Reading a nanobody interface on PTS sugar transporter subunit IIB

The starting design is a nanobody (VHH) of 116 residues: EVQLVESGGGLVQPGRSLTLSCAASGFTFRHNWVGWYRQAPGKQRELVAAIGLASIMSADSVKGRFTISRDNAKNSIYLQMNSLRPEDTALYYCAAMIVREMKLYWGQGTQVTVSS

Its target is PTS sugar transporter subunit IIB from Bacillota: MKILLVCAGGMSTSILMNKMKKYWASIEVPLDVEAVGLAEYNEHYQDFDVILIGPQVSYRQSMIEKETGKPCAAINSTDYALGNCDRIYEQVKTLYEEMENA

Here is the predicted structure of the unmutated complex.
Amino acid sequence: MKILLVCAGGMSTSILMNKMKKYWASIEVPLDVEAVGLAEYNEHYQDFDVILIGPQVSYRQSMIEKETGKPCAAINSTDYALGNCDRIYEQVKTLYEEMENA
Amino acid sequence: EVQLVESGGGLVQPGRSLTLSCAASGFTFRHNWVGWYRQAPGKQRELVAAIGLASIMSADSVKGRFTISRDNAKNSIYLQMNSLRPEDTALYYCAAMIVREMKLYWGQGTQVTVSS
């Protein structure tokens, strides 16, 4: 699974990505996750399955969805800060459920 | 029930090519993540190649030699293996991740042996 994380950056992003890699690995699902900012995502989205959006840039979700045509979800501040990967995985699962029902 | 059936394994000489096939039933994997894993004797099972919604992943050891593809009409995935080496000798598994279930489903495996 290849996930693009659109975010404001910083050390909490690196910590979250490492926790996500460990969480996906614990269920034997390979994860490639990359973080980019608002200035970069439009050059960097085509090969990604899902876009996750950090809480500081969540106001851009509709624009990102429109420009990329990708499944998108915004991570709330608590789950982002704490690295609640079980809850973040549930958001990804919901995106897949929406595609199957479409 | 979810079933994955591999075929196309066999004994081949180094430098030759082989195509593995995996037929899925009990789900439509058009929107799911699917892949090939392999396990050599005495080693841990490793990812060989995978295909997602838009992504393709492959192990560094097989890049440029192995190509994964998907035929949604046949509910099947393929692994084209070129320039085979003795180190590619393994039991090859088809796997599918059903994201809604947070679960990988596994085939029974097909043996690939690369030897003179």

However plausible they look, the structures and binding effects described here are computed, not measured. Numbering runs sequentially along each chain and follows no antibody scheme.

The nanobody's CDR3 loop lies along the target helix bearing Y89, K93, Y96, E97 and E100, while CDR2 hydrogen bonds to target D49. Binder W33, L47 and M57 gather around target P30, and binder Y37 hydrogen bonds to the backbone of target E28. Each step mutates the incumbent, meaning the best binder design so far.

What does R100D, in CDR3, do to the starting design?

Result: Predicted affinity is far lower. The arginine forms a salt bridge with target E100, rests against E97 and makes a backbone hydrogen bond to K93. With aspartate, no reliable binding arrangement emerges. A likely reason is that a negative charge now faces the target's glutamates.

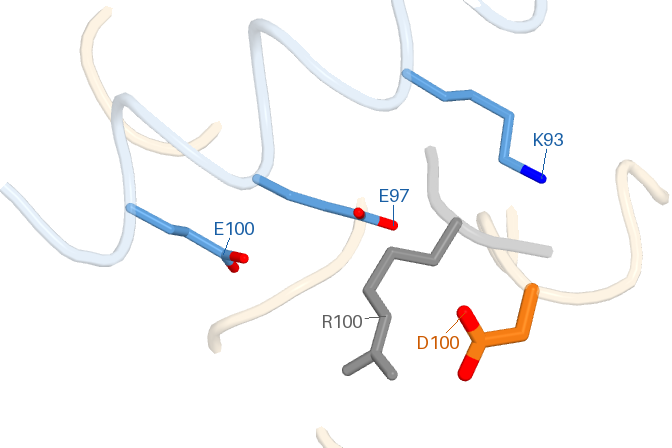
R100D near target K93, E97 and E100, with the old side chain gray, the new one orange and target residues blue. Only one of the repeated predictions is pictured each time, with dashes for its possible hydrogen bonds; the description keeps to bonds found in a majority of the models.

How does the design take L53R, in CDR2?

Result: Computed binding goes down sharply. The leucine lies against target D49, Y96 and M99, and its backbone hydrogen bonds to D49. The arginine variant cannot be placed with confidence. Despite the nearby aspartate, this partly hydrophobic site probably makes a poor home for a long, charged side chain.

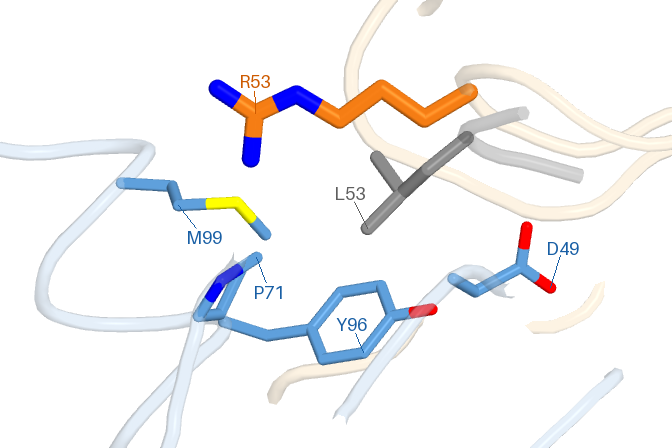
L53R laid onto the earlier design's pose, with target D49, P71, Y96 and M99.

And L53S, which puts a small polar residue at the same position?

Result: This mutation is predicted to be severely damaging, so the starting design remains the incumbent. How the variant would sit is uncertain, but serine presumably cannot cover target Y96 and M99 as leucine does.

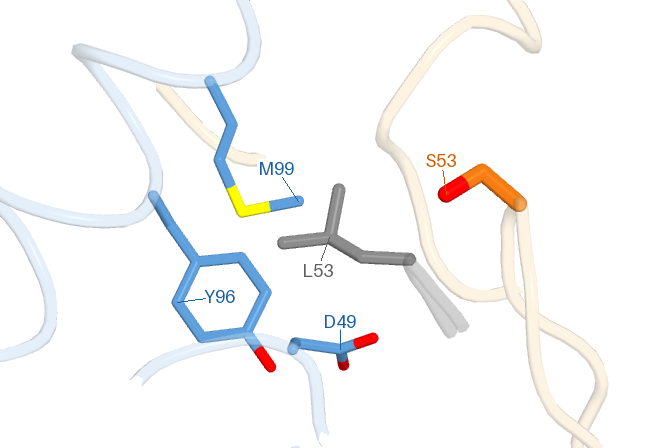
L53S beside target D49, Y96 and M99.

What follows from M102K, in CDR3?

Result: Predicted affinity is much higher, and this variant becomes the incumbent. Methionine leans only on target Y89. Lysine keeps that contact, extends to target Y23 and I27, and hydrogen bonds to Y23. Its carbon chain seems to supply the packing while its amino group adds a polar link. Elsewhere, binder M97 gains contact with target M1, and binder R100 gives up its backbone hydrogen bond to target K93.

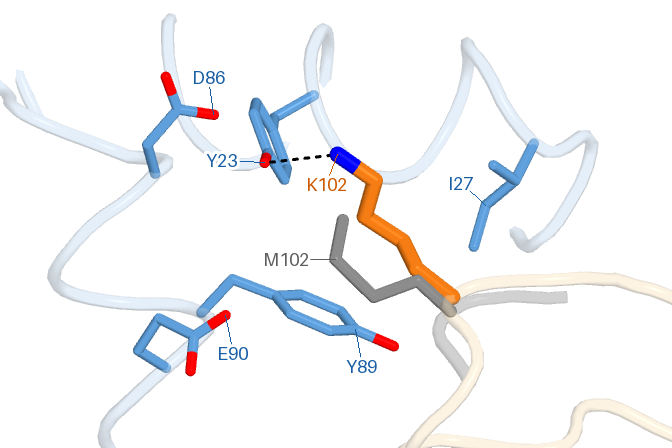
M102K among target Y23, I27, D86, Y89 and E90.

With K102 carried forward in the binder, what does L53Y do in CDR2?

Result: Computed binding goes down a long way. Tyrosine preserves the backbone hydrogen bond to target D49 and still meets D49 and M99, but loses Y96. Binder M97 also parts from target M1, and binder L104 from target V29, although binder R100 picks up contact with target E97. Together with arginine and serine, this suggests that the site prefers a medium-sized aliphatic side chain.

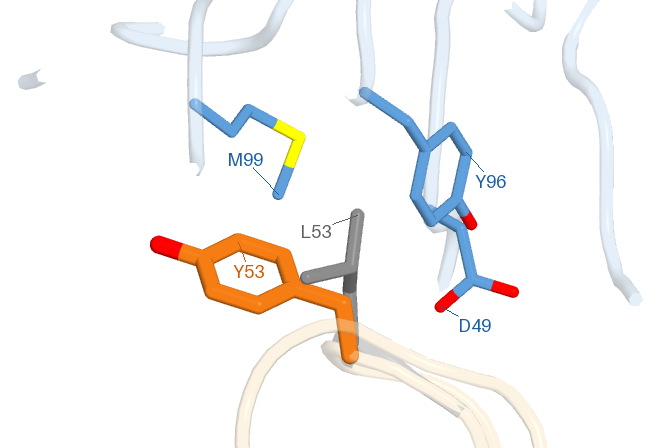
L53Y with target D49, Y96 and M99.

What should we expect of K102G, back in CDR3?

Result: Predicted affinity is far lower than the incumbent's. Glycine merely grazes target Y89 and K93, and the lysine's hold on Y23 and I27 is gone. The backbone hydrogen bond from binder V99 to target Y89 disappears too, and binder W33 and L104 come away from target V29. Removing the side chain may loosen the loop as well as leave a gap.

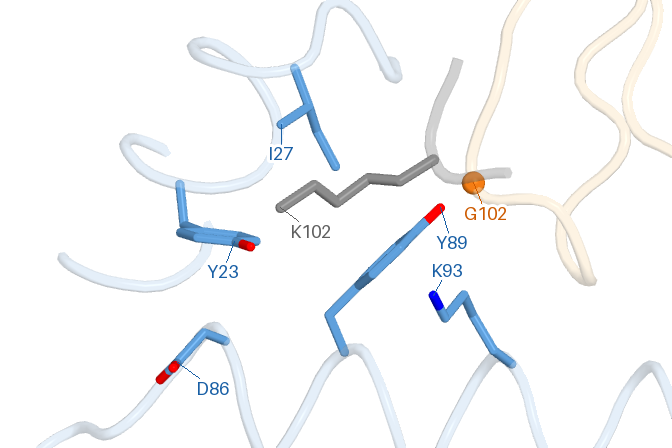
K102G near target Y23, I27, Y89 and K93.

How does S55K fare in CDR2?

Result: The change is predicted to be very damaging. Serine sits against target K2 and hydrogen bonds to D49 through both backbone and side chain. The lysine variant has no dependable placement on the target. Lysine is probably too long to reproduce that close geometry, and it brings positive charge near target K2.

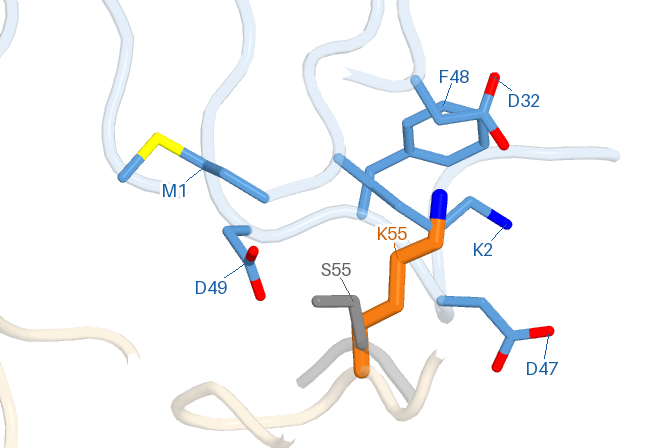
S55K laid onto the earlier design's pose, with target K2, D32, D47 and D49.

What happens with K102L, which puts a branched hydrophobic residue in CDR3?

Result: Computed binding goes down steeply. Leucine still touches target I27 and Y89 but has no interaction with Y23. Binder M97 loses target M1 and Y89, and binder L104 loses target V29, while binder R100 recovers its backbone bond to target K93. Methionine, glycine and leucine all miss target Y23, which points to that contact as the likely source of lysine's advantage.

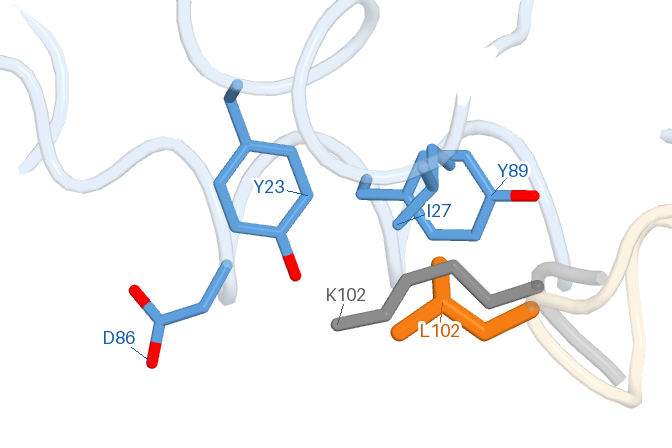
K102L beside target Y23, I27, D86 and Y89.

Where does M57T, in CDR2, leave the design?

Result: Predicted affinity is lower. In the incumbent, this methionine spans target M1, K2 and P30, whereas threonine makes no lasting contact. Binder W33 also loses touch with target M1. Threonine appears too short to reach across.

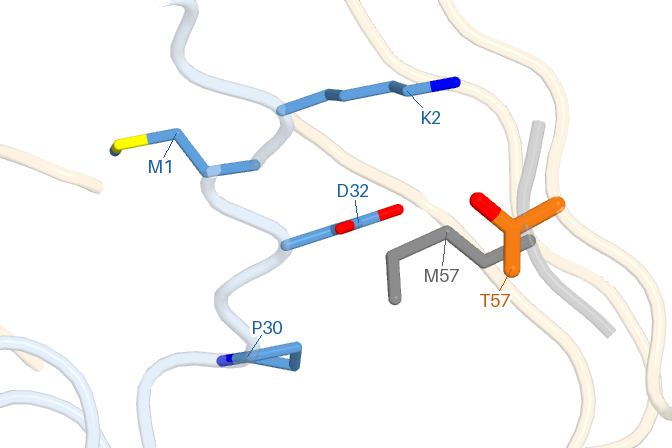
M57T with target M1, K2, P30 and D32.

What about S55W, in the same loop?

Result: Computed binding goes down heavily, and the variant finds no convincing way to dock. A bulky indole is unlikely to fit where serine nestles by target K2 and bonds to D49. Since lysine and tryptophan differ in charge yet fare alike, excess size and loss of the hydroxyl are the simplest shared explanations.

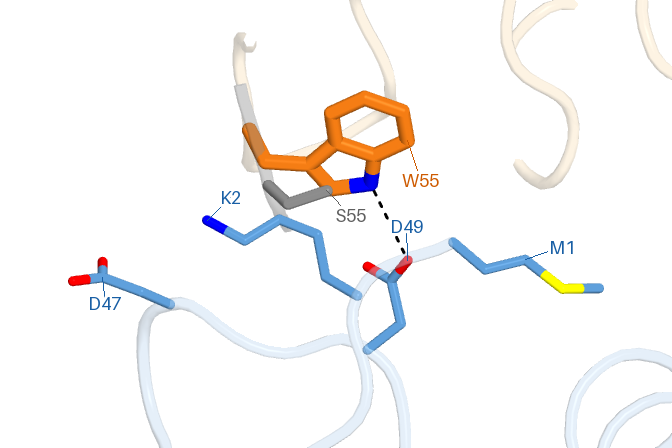
S55W near target M1, K2, D47 and D49.

Turning to CDR1, what is the effect of W33Q?

Result: It is predicted to be highly damaging. The incumbent's tryptophan covers target M1, V29 and P30, and with glutamine the modelled complex is too uncertain to read. A broad aromatic face plausibly suits this hydrophobic patch in a way that a slender, polar amide cannot match.

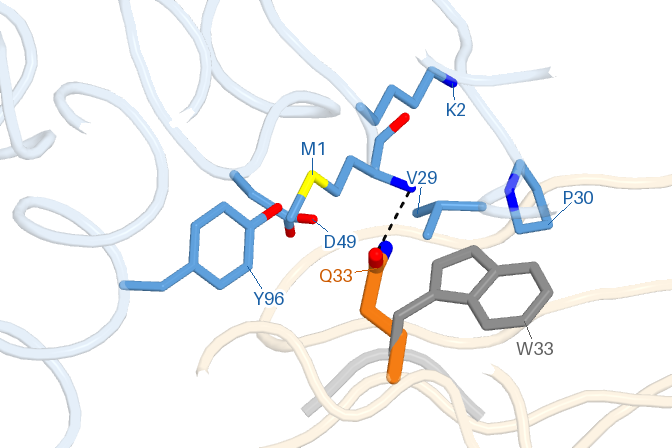
W33Q with target residues including M1, V29 and P30.

How does the interface respond to M97V, in CDR3?

Result: Computed binding goes down. Methionine reaches target M1, V29 and Y89, but valine retains only V29. Binder W33 slips off target M1 and V29, and binder Y37 loses its hydrogen bond to target E28. A new contact between binder V99 and target M1, and a salt bridge between binder K102 and target E90, evidently do not compensate. Valine may leave the space underfilled.

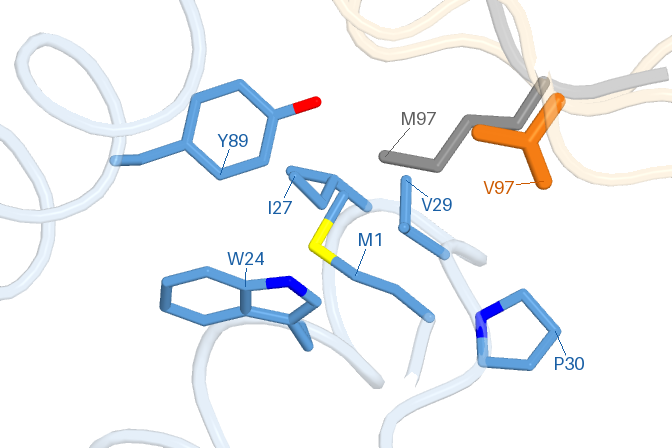
M97V among target M1, I27, V29 and Y89.

What does M57W bring to CDR2?

Result: Predicted affinity is lower with the tryptophan. For all its size, it holds none of methionine's contacts with target M1, K2 and P30, and settles on no others. Both a smaller and a larger residue lose this patch, so methionine's slim, flexible shape may be what counts.

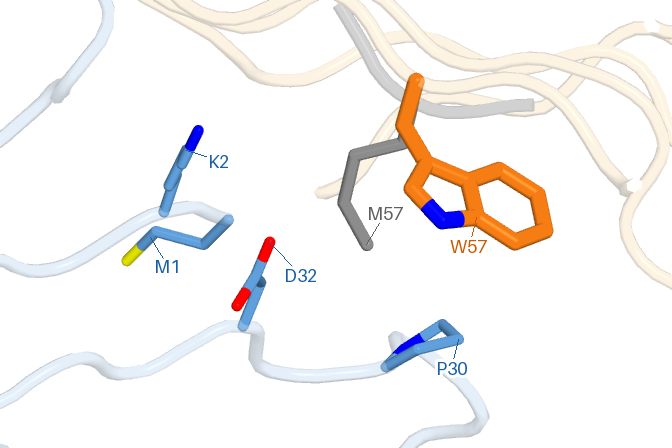
M57W beside target M1, K2, P30 and D32.

And G52R, earlier in that loop?

Result: Predicted affinity is much lower, leaving the M102K design as the incumbent. Glycine only brushes target D49, so its own contacts explain little, and the arginine variant yields no trustworthy complex. Perhaps a large side chain crowds or reshapes the neighbouring stretch of CDR2 that bonds to target D49.

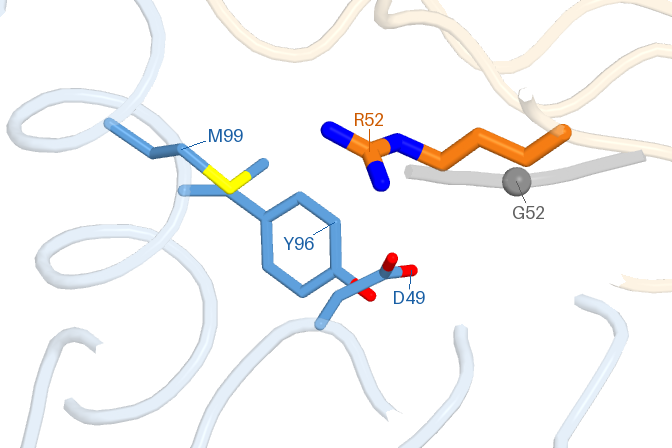
G52R near target D49, Y96 and M99.

What comes of M97F, which puts an aromatic ring in CDR3?

Result: Computed binding goes up, and the incumbent now carries M97F + M102K. Phenylalanine keeps methionine's contacts with target M1, V29 and Y89 and adds I27. Binder L53 also gains target P71, and binder R100 settles against target E97. The order of valine, then methionine, then phenylalanine suggests that filling this hydrophobic space more fully helps.

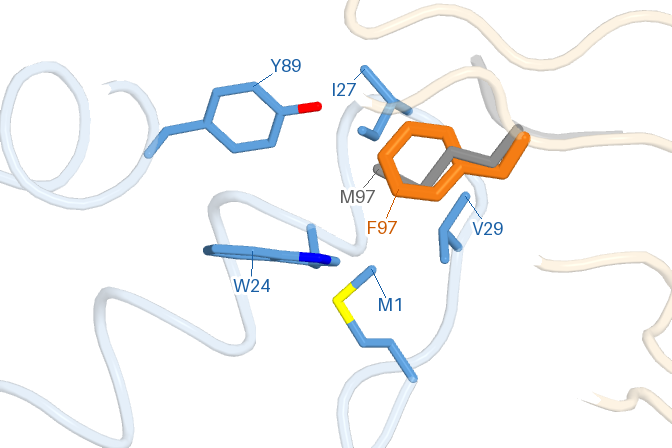
M97F among target M1, W24, I27, V29 and Y89.

How does H31V, in CDR1, compare with this incumbent?

Result: The mutation is predicted to be advantageous and is carried forward. Histidine rests on target M99 and E100, whereas valine lies against Y96 and M99. Next door, binder N32 gains a hydrogen bond to target E100. Valine may better match the nonpolar part of the helix while leaving the glutamate free for a polar partner.

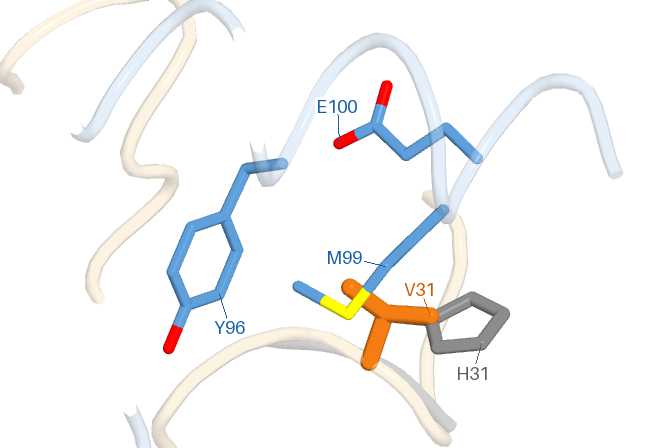
H31V with target Y96, M99 and E100.

What do we get from S58Y, in CDR2?

Result: Predicted affinity is essentially unchanged, and the incumbent keeps its serine. Neither residue stays in contact with the target, which is probably why the larger side chain is tolerated.

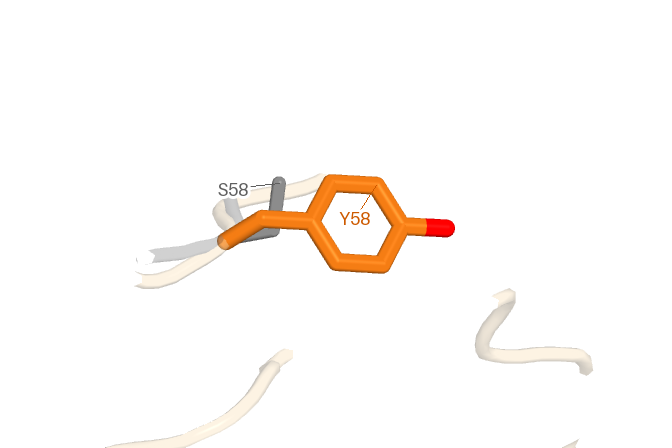
S58Y, with no target residue close enough to be drawn.

The best design overall is H31V + M97F + M102K, with a confidently modelled interface and a predicted affinity far higher than that of the starting design. Its sequence is: EVQLVESGGGLVQPGRSLTLSCAASGFTFRVNWVGWYRQAPGKQRELVAAIGLASIMSADSVKGRFTISRDNAKNSIYLQMNSLRPEDTALYYCAAFIVREKKLYWGQGTQVTVSS

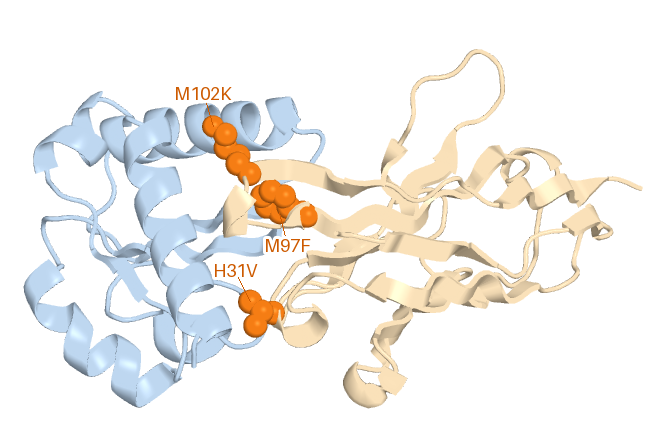
The whole final complex, with the target pale blue, the binder pale orange and the side chains from H31V + M97F + M102K as orange spheres.

What, then, does this target want from a binder? The predictions favor generous hydrophobic cover over target M1, I27, V29, P30 and Y89, supplied by aromatic residues at binder positions 33 and 97 and a flexible methionine at 57. Beside that patch, they favor lysine at binder position 102, which can both pack against target Y23 and hydrogen bond to it.

Around target D49, they favor a compact CDR2 that offers backbone hydrogen bonds, with glycine at 52, leucine at 53 and serine at 55. Along the helix, a small nonpolar residue at binder position 31 suits target Y96 and M99, while binder R100 and N32 give target E100 a salt bridge and a hydrogen bond. In the final model, framework residues Y37, R45 and W106 also engage target E28, though no step tests them.

The changes to avoid, on these predictions, are an acidic residue at binder position 100, large side chains at 52 or 55, and a charged, small polar or aromatic replacement at 53. The same goes for giving up the ring at 33, shrinking 97, trading methionine at 57 for something short or bulky, and choosing a residue at 102 that misses target Y23.